Engineer: Which surface of the target does this nanobody cover? The target is a RelE/ParE family toxin from a Streptomyces type II toxin-antitoxin system.

Target sequence: MTGWEFEYDGHALASWSALPAEQRLHLDGIAARLVAAAEVKYPDDPEYGDPGVSALLQVAETPWVVSYQLHRPRRRVYIVQILGPSA

Starting nanobody: QVQLVESGGGLVQAGGSLRLSCAASGSTSSIIGYGWYRQAPGKQRDFLAVITSLGGTFYADSVKGRFTISRDNAKNTAYLQMNSLKVEDTAVYYCAAWTLENLDKGYWGQGTQVTVSS

The predicted pose of the binder on its target:
Amino acid sequence: MTGWEFEYDGHALASWSALPAEQRLHLDGIAARLVAAAEVKYPDDPEYGDPGVSALLQVAETPWVVSYQLHRPRRRVYIVQILGPSA
Amino acid sequence: QVQLVESGGGLVQAGGSLRLSCAASGSTSSIIGYGWYRQAPGKQRDFLAVITSLGGTFYADSVKGRFTISRDNAKNTAYLQMNSLKVEDTAVYYCAAWTLENLDKGYWGQGTQVTVSS
Repeated sequence: MTGWEFEYDGHALASWSALPAEQRLHLDGIAARLVAAAEVKYPDDPEYGDPGVSALLQVAETPWVVSYQLHRPRRRVYIVQILGPSA
Repeated sequence: QVQLVESGGGLVQAGGSLRLSCAASGSTSSIIGYGWYRQAPGKQRDFLAVITSLGGTFYADSVKGRFTISRDNAKNTAYLQMNSLKVEDTAVYYCAAWTLENLDKGYWGQGTQVTVSS
């Protein structure tokens, strides 16, 4: 069984890469626990006819708001936008 | 509800090793993952490692290859094996645990001091 992982994608990757190391670590911690949650919520592949890609979701942990999507066939949490004081 | 207690901290020479333990009690079957963090004086709490319920692991680049997170579900305990310790690893180390209903804040221990002397 392939495990879930996270990736910073597009604009979020650029934003994350420009942050100081301490802030990058904070965001990685947020992303890792989204993976832990996805593993429990979606242990199986999506049903036939379901592409298995979520709507845009958000999680907030001061000072950050993180926008992400769950891609069940690839078992990826895609971080697509990061909003915060330095992003 | 989950309670976490860290242990295993102390004073160690640079190059040495320590193993931290995080004992969970309460609603432990709800835990979807454990994490280890650290905080040096005057700094933010830094992410170090996460282990998921399926055993997947994620590490901060600064500790990858030196630190290993593990868990023993029968004992409801997470561990952080720290090798090749450096003076800059000196910090208070915190354990965290998350559940689906408490994913934002999580549950946190009181911390254990690790001091690495040169």

Analyst: Mostly a helical face, where the small target residues Ala32, Ala36, Ala37 and Val40 lie among the charged Arg33 and Glu39. The binder meets it with all three CDRs and some framework, and also reaches the strand carrying target Phe6. Numbering is sequential along each chain, with no antibody scheme. The structures are models, and every verdict on binding is computed from them, not measured.

Engineer: What does L100W do in CDR3?

Analyst: It is a predicted loss. Binder Leu100 rests against target Ala37 and Val40, whereas the tryptophan design has no reliably placed pose. The large, rigid ring may not suit a spot that leucine fits, though without a dependable structure that is a guess. The starting design remains the parent, the best so far, on which each edit is made.

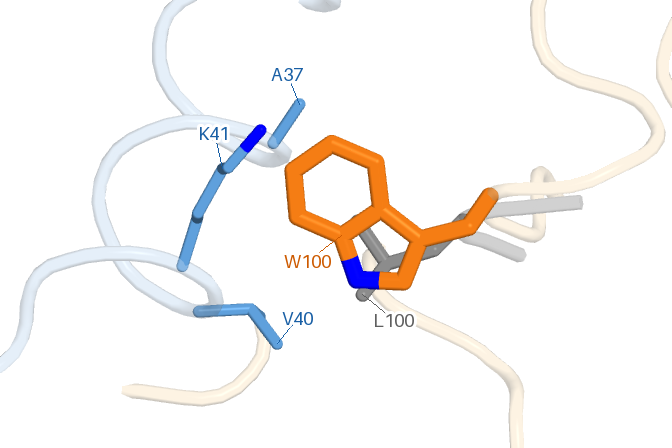
L100W near target Ala37, Val40 and Lys41, with the old side chain gray, the new one orange and target residues blue. Throughout, dashed lines are the polar contacts of just the one model drawn; the description keeps to bonds found in a majority of the models.

Engineer: And V50L, in CDR2?

Analyst: That design is predicted to bind much more tightly. Binder Val50 touches only target Ala32, while leucine reaches Arg33 as well, and binder Ala60 comes into contact with target Leu25. Alanine's small side chain leaves room above the helix, and the longer leucine plausibly fills it better. This design becomes the parent.

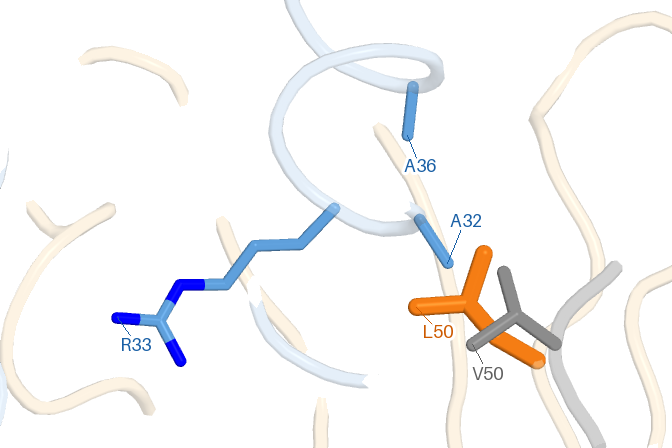
V50L beside target Ala32, Arg33 and Ala36.

Engineer: How does I32M fare in CDR1?

Analyst: The modelled interaction gets weaker. Binder Ile32 covers target Ala36, Ala37 and Val40, and methionine keeps the alanines but loses the valine. Both side chains are hydrophobic, so shape is the likely difference: compact, branched isoleucine seems to cover this patch better than a flexible chain does. Ile32 stays.

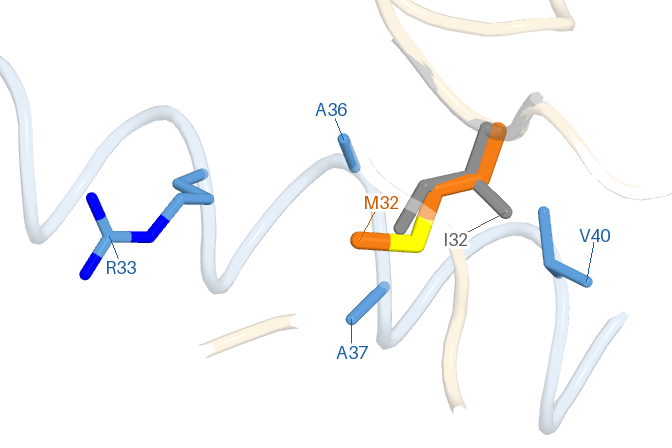
I32M with target Arg33, Ala36, Ala37 and Val40.

Engineer: What about L54N, in CDR2?

Analyst: It brings a large predicted loss. Binder Leu54 lies against target Glu39, whose side chain has a nonpolar stem beneath its charged tip. Asparagine offers less surface to lay along that stem, which may matter, but the model settles on no trustworthy pose, so the contacts cannot confirm a cause. The parent keeps leucine.

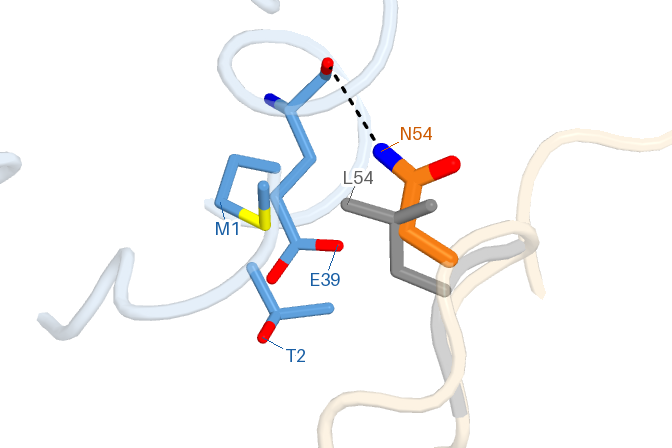
L54N with target Met1, Thr2 and Glu39.

Engineer: What happens with L50F?

Analyst: Predicted binding is about the same. Phenylalanine keeps leucine's contacts with target Ala32 and Arg33 and adds Ala36, while binder Ala60 loses touch with target Leu25. The site evidently has room for a ring, but the extra bulk brings no net benefit. Leu50 stays.

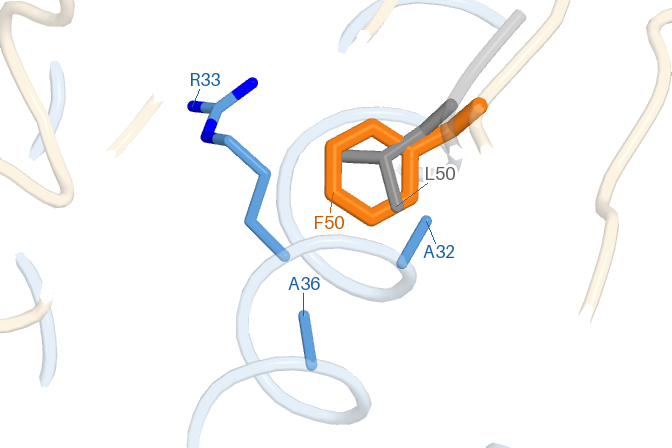
L50F next to target Ala32, Arg33 and Ala36.

Engineer: How about W98F, in CDR3?

Analyst: This edit is expected to help. Binder Trp98 sits against target Arg33, and so does the phenylalanine. Aromatic rings are good partners for arginine's flat, positively charged end, and the smaller ring may fit more comfortably. The contacts themselves don't explain the gain, since the only change is that binder Ala60 leaves target Leu25. The parent now carries V50L/W98F.

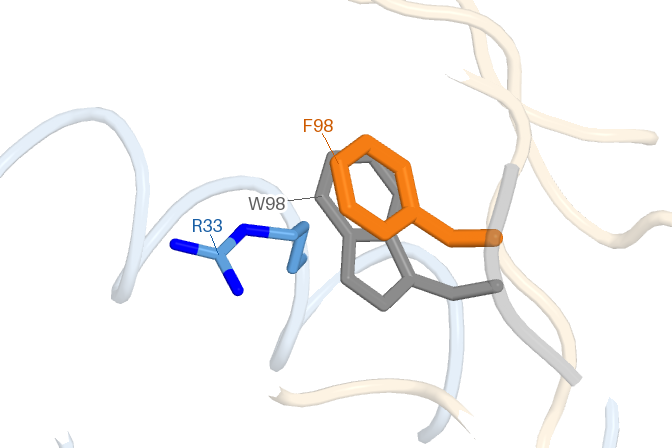
W98F alongside target Arg33.

Engineer: What does T52K do in CDR2?

Analyst: The design is predicted to bind far more weakly. Binder Thr52 nestles against target Ala36 and Glu39 and hydrogen-bonds to the glutamate. Lysine touches both and forms a salt bridge with Glu39, but the interface shifts around it. Binder Tyr37 gains a hydrogen bond to target Arg33, binder Lys43 a salt bridge to target Glu22, and binder Leu54 a contact with target Val40. Meanwhile binder Phe47 leaves target Asp28, and binder Asp104 loses its backbone hydrogen bond to Arg33.

My inference is that the long lysine disturbs a close fit, at a cost the new salt bridges cannot repay. Thr52 is retained.

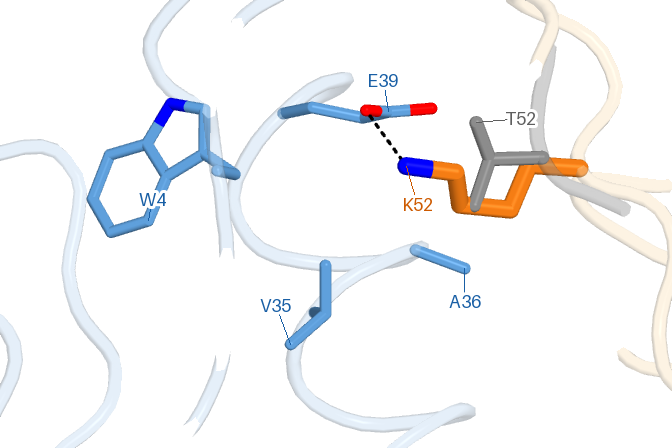
T52K among target Trp4, Val35, Ala36 and Glu39.

Engineer: And L100K?

Analyst: It is expected to hurt. In the current parent, binder Leu100 touches target Ala37 and Lys41. Lysine makes no lasting contact, and binder Leu103 also comes away from Ala37. A positive charge near target Lys41 is probably unwelcome, and it replaces a useful nonpolar tip. With tryptophan also a predicted loss, a medium-sized hydrophobic side chain looks best here, and leucine stays.

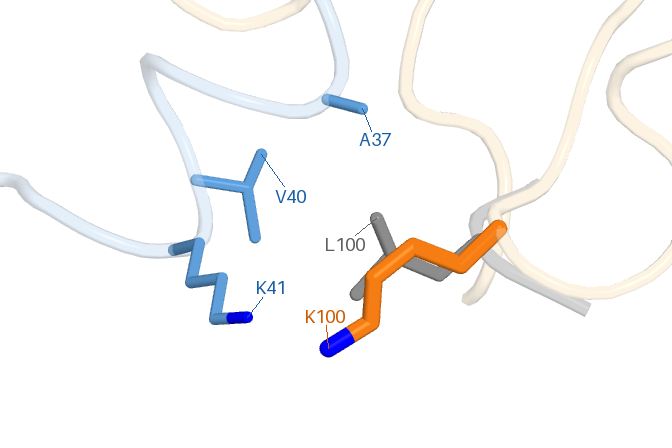
L100K near target Ala37, Val40 and Lys41.

Engineer: What comes of D104I, in CDR3?

Analyst: The modelled interaction gets stronger. Binder Asp104 contributes only a backbone hydrogen bond to target Arg33. Isoleucine preserves it and also lies against Val59 and Glu61 on a target strand. The edit both adds nonpolar contact and removes a negative charge near Glu61, and this design alone cannot separate those effects. It is carried forward, making the parent V50L/W98F/D104I.

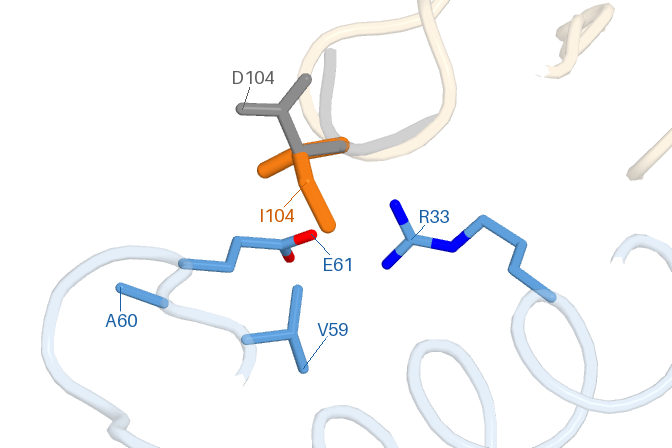
D104I with target Arg33, Val59, Ala60 and Glu61.

Engineer: What if that position then takes I104Q?

Analyst: There is no real change in predicted binding. Glutamine keeps the backbone bond to target Arg33 and the contacts with Val59 and Glu61, and adds a hydrogen bond to the backbone of target Ala60. Such a bond often just replaces one made with water, which could be why it earns nothing. The position apparently need not be hydrophobic, though the parent keeps Ile104.

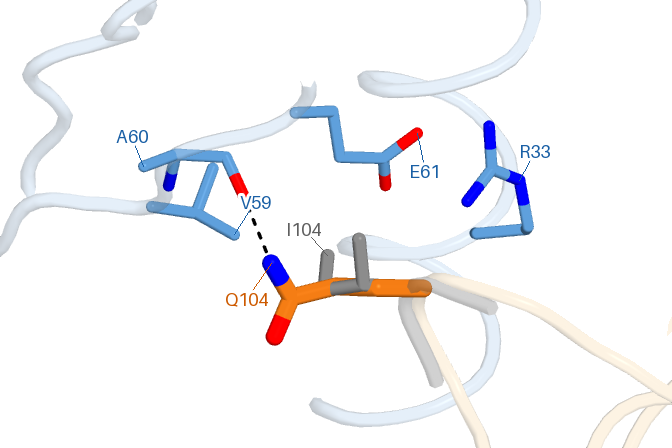
I104Q with target Arg33, Val59, Ala60 and Glu61.

Engineer: And I104T?

Analyst: The modelled interaction holds about level. Threonine retains the backbone bond to target Arg33 but no longer reaches Val59 or Glu61, so those contacts seem dispensable. Isoleucine, glutamine and threonine are all uncharged, which suggests that the earlier predicted gain owes more to removing aspartate's charge near target Glu61 than to added packing. The parent is unchanged.

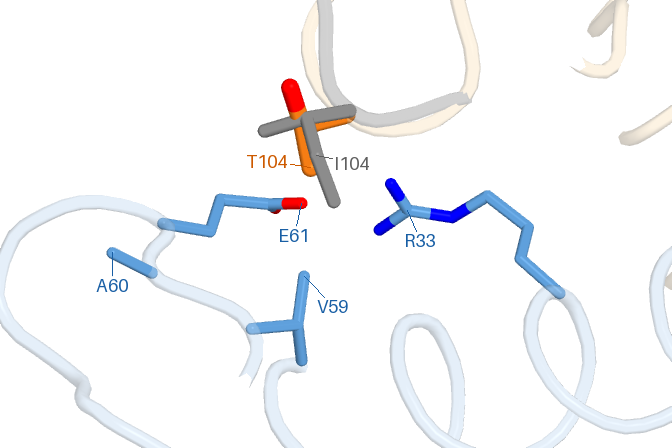
I104T with target Arg33, Val59, Ala60 and Glu61.

Engineer: What does S53N do in CDR2?

Analyst: It is expected neither to help nor to hurt. Binder Ser53 hydrogen-bonds to target Glu39 through its backbone, and asparagine does the same. Neighboring binder Thr52 loses its snug contact with Glu39, at no evident cost. A backbone bond can survive a change of side chain, which fits this result. Ser53 stays.

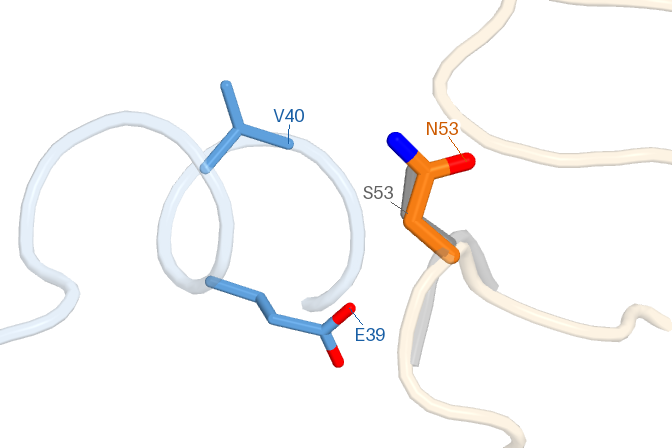
S53N beside target Glu39 and Val40.

Engineer: How does L50I compare with the parent?

Analyst: It is predicted to bind more weakly. In this parent, binder Leu50 touches only target Ala32, and isoleucine touches Arg33 too, so contacts alone don't account for the loss. The series offers a clue, though. Valine and isoleucine both branch at the first side-chain carbon, and both fare worse than leucine. Leucine and phenylalanine branch farther out and fare alike. I infer that early branching fits poorly here. Leucine is kept.

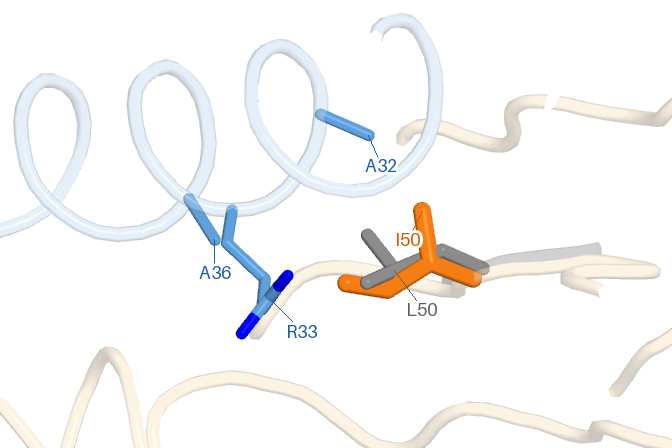
L50I next to target Ala32, Arg33 and Ala36.

Engineer: What about S53A?

Analyst: Predicted binding stays roughly where it is. The backbone bond to target Glu39 persists, and binder Thr52 again loses its close packing with that glutamate. Since alanine has no hydroxyl, serine's appears to contribute little. The parent stays as it is.

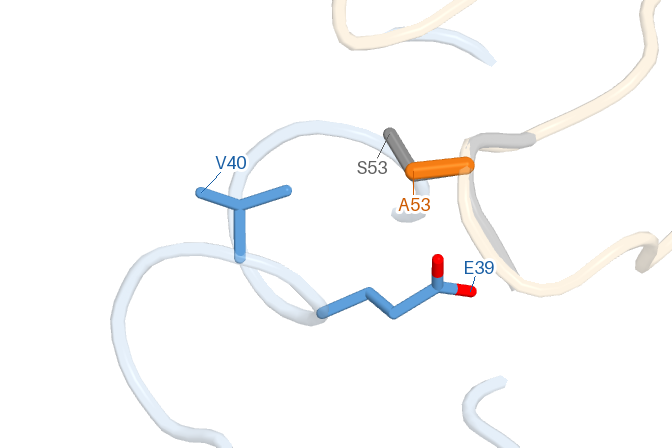
S53A beside target Glu39 and Val40.

Engineer: What is the effect of L103Q, in CDR3?

Analyst: The result is a predicted loss. Binder Leu103 lies against target Arg33 and Ala37 and makes a backbone hydrogen bond to Arg33. Glutamine holds no consistent contact with the target, even through its backbone. Leucine's nonpolar side chain probably seats this part of the loop so that the bond can form, and a polar amide does not. Leu103 remains.

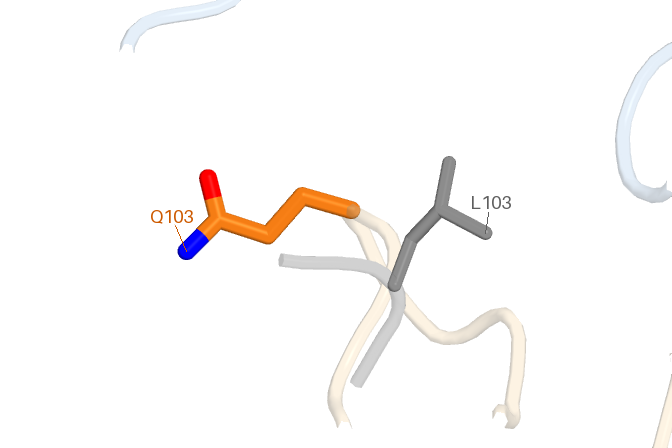
L103Q, with the old binder laid onto the new pose and no target residue close enough to be drawn.

Engineer: And S53Y?

Analyst: The design is predicted to bind about as tightly as the parent. Tyrosine keeps the backbone bond to target Glu39, and its ring finds no new partner. With serine, asparagine, alanine and tyrosine all comparable, this side chain likely has little part in the interface. Serine is retained.

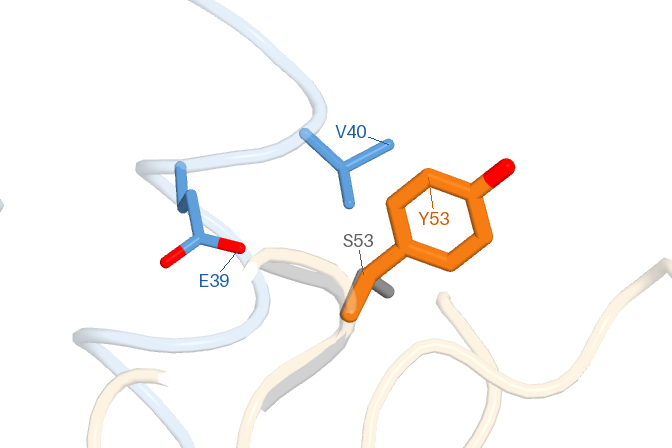
S53Y beside target Glu39 and Val40.

Engineer: How does L54H fare?

Analyst: The modelled interaction is essentially unchanged. Binder Leu54 lies along target Glu39 and bonds to it through the backbone. Histidine does both and adds a side-chain hydrogen bond to the glutamate. Polarity alone therefore cannot explain the large predicted loss with asparagine. Leucine and histidine may both offer enough surface to cover Glu39, where the smaller asparagine falls short. The parent keeps Leu54.

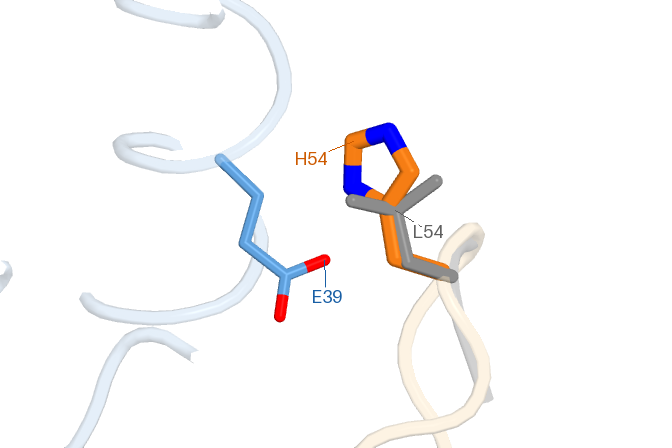
L54H against target Glu39.

Engineer: What does F58G do in CDR2?

Analyst: The modelled interaction gets much weaker. Binder Phe58 spans target Phe6 on the strand and Ala32 and Val35 on the helix. Glycine has no side chain and keeps none of these contacts, and a new one between binder Gln44 and target Glu22 does not compensate. The likely cost is leaving that hydrophobic patch uncovered, perhaps along with a floppier backbone. Phe58 stays.

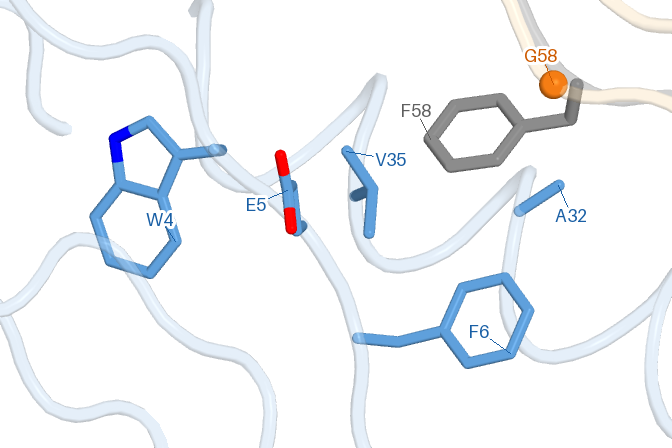
F58G with target Trp4, Glu5, Phe6, Ala32 and Val35.

Engineer: Which design is best overall?

Analyst: The one carrying V50L/W98F/D104I. It is predicted to bind much more tightly than the start, and its interface is modelled with confidence.

Final nanobody: QVQLVESGGGLVQAGGSLRLSCAASGSTSSIIGYGWYRQAPGKQRDFLALITSLGGTFYADSVKGRFTISRDNAKNTAYLQMNSLKVEDTAVYYCAAFTLENLIKGYWGQGTQVTVSS

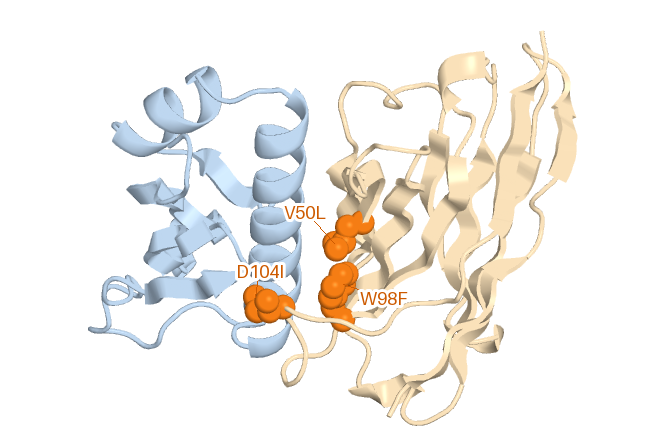
The whole final complex, with the target pale blue, the binder pale orange and side chains that differ from the start as orange spheres.

Engineer: So what does this target want from a binder?

Analyst: The predictions favor well-fitted hydrophobic side chains along its helical face. That means binder Ile32 over target Ala36, Ala37 and Val40, binder Leu100 and Leu103 around target Ala37, and binder Phe58 across target Phe6, Ala32 and Val35. Over target Ala32, binder position 50 does best with leucine or phenylalanine. Against target Arg33, they prefer phenylalanine to tryptophan at binder position 98, with backbone bonds from positions 103 and 104.

Around target Glu39, they favor the small, hydrogen-bonding binder Thr52 and either leucine or histidine at 54, while 53 accepts every side chain tried. Position 104 does better uncharged than as aspartate.

They argue against early branching at 50, methionine at 32, lysine at 52 or 100, tryptophan at 100, asparagine at 54, glutamine at 103 and stripping the ring from 58. An added hydrogen bond or salt bridge brings no predicted gain in any of these designs, so fit looks like the better guide on this surface.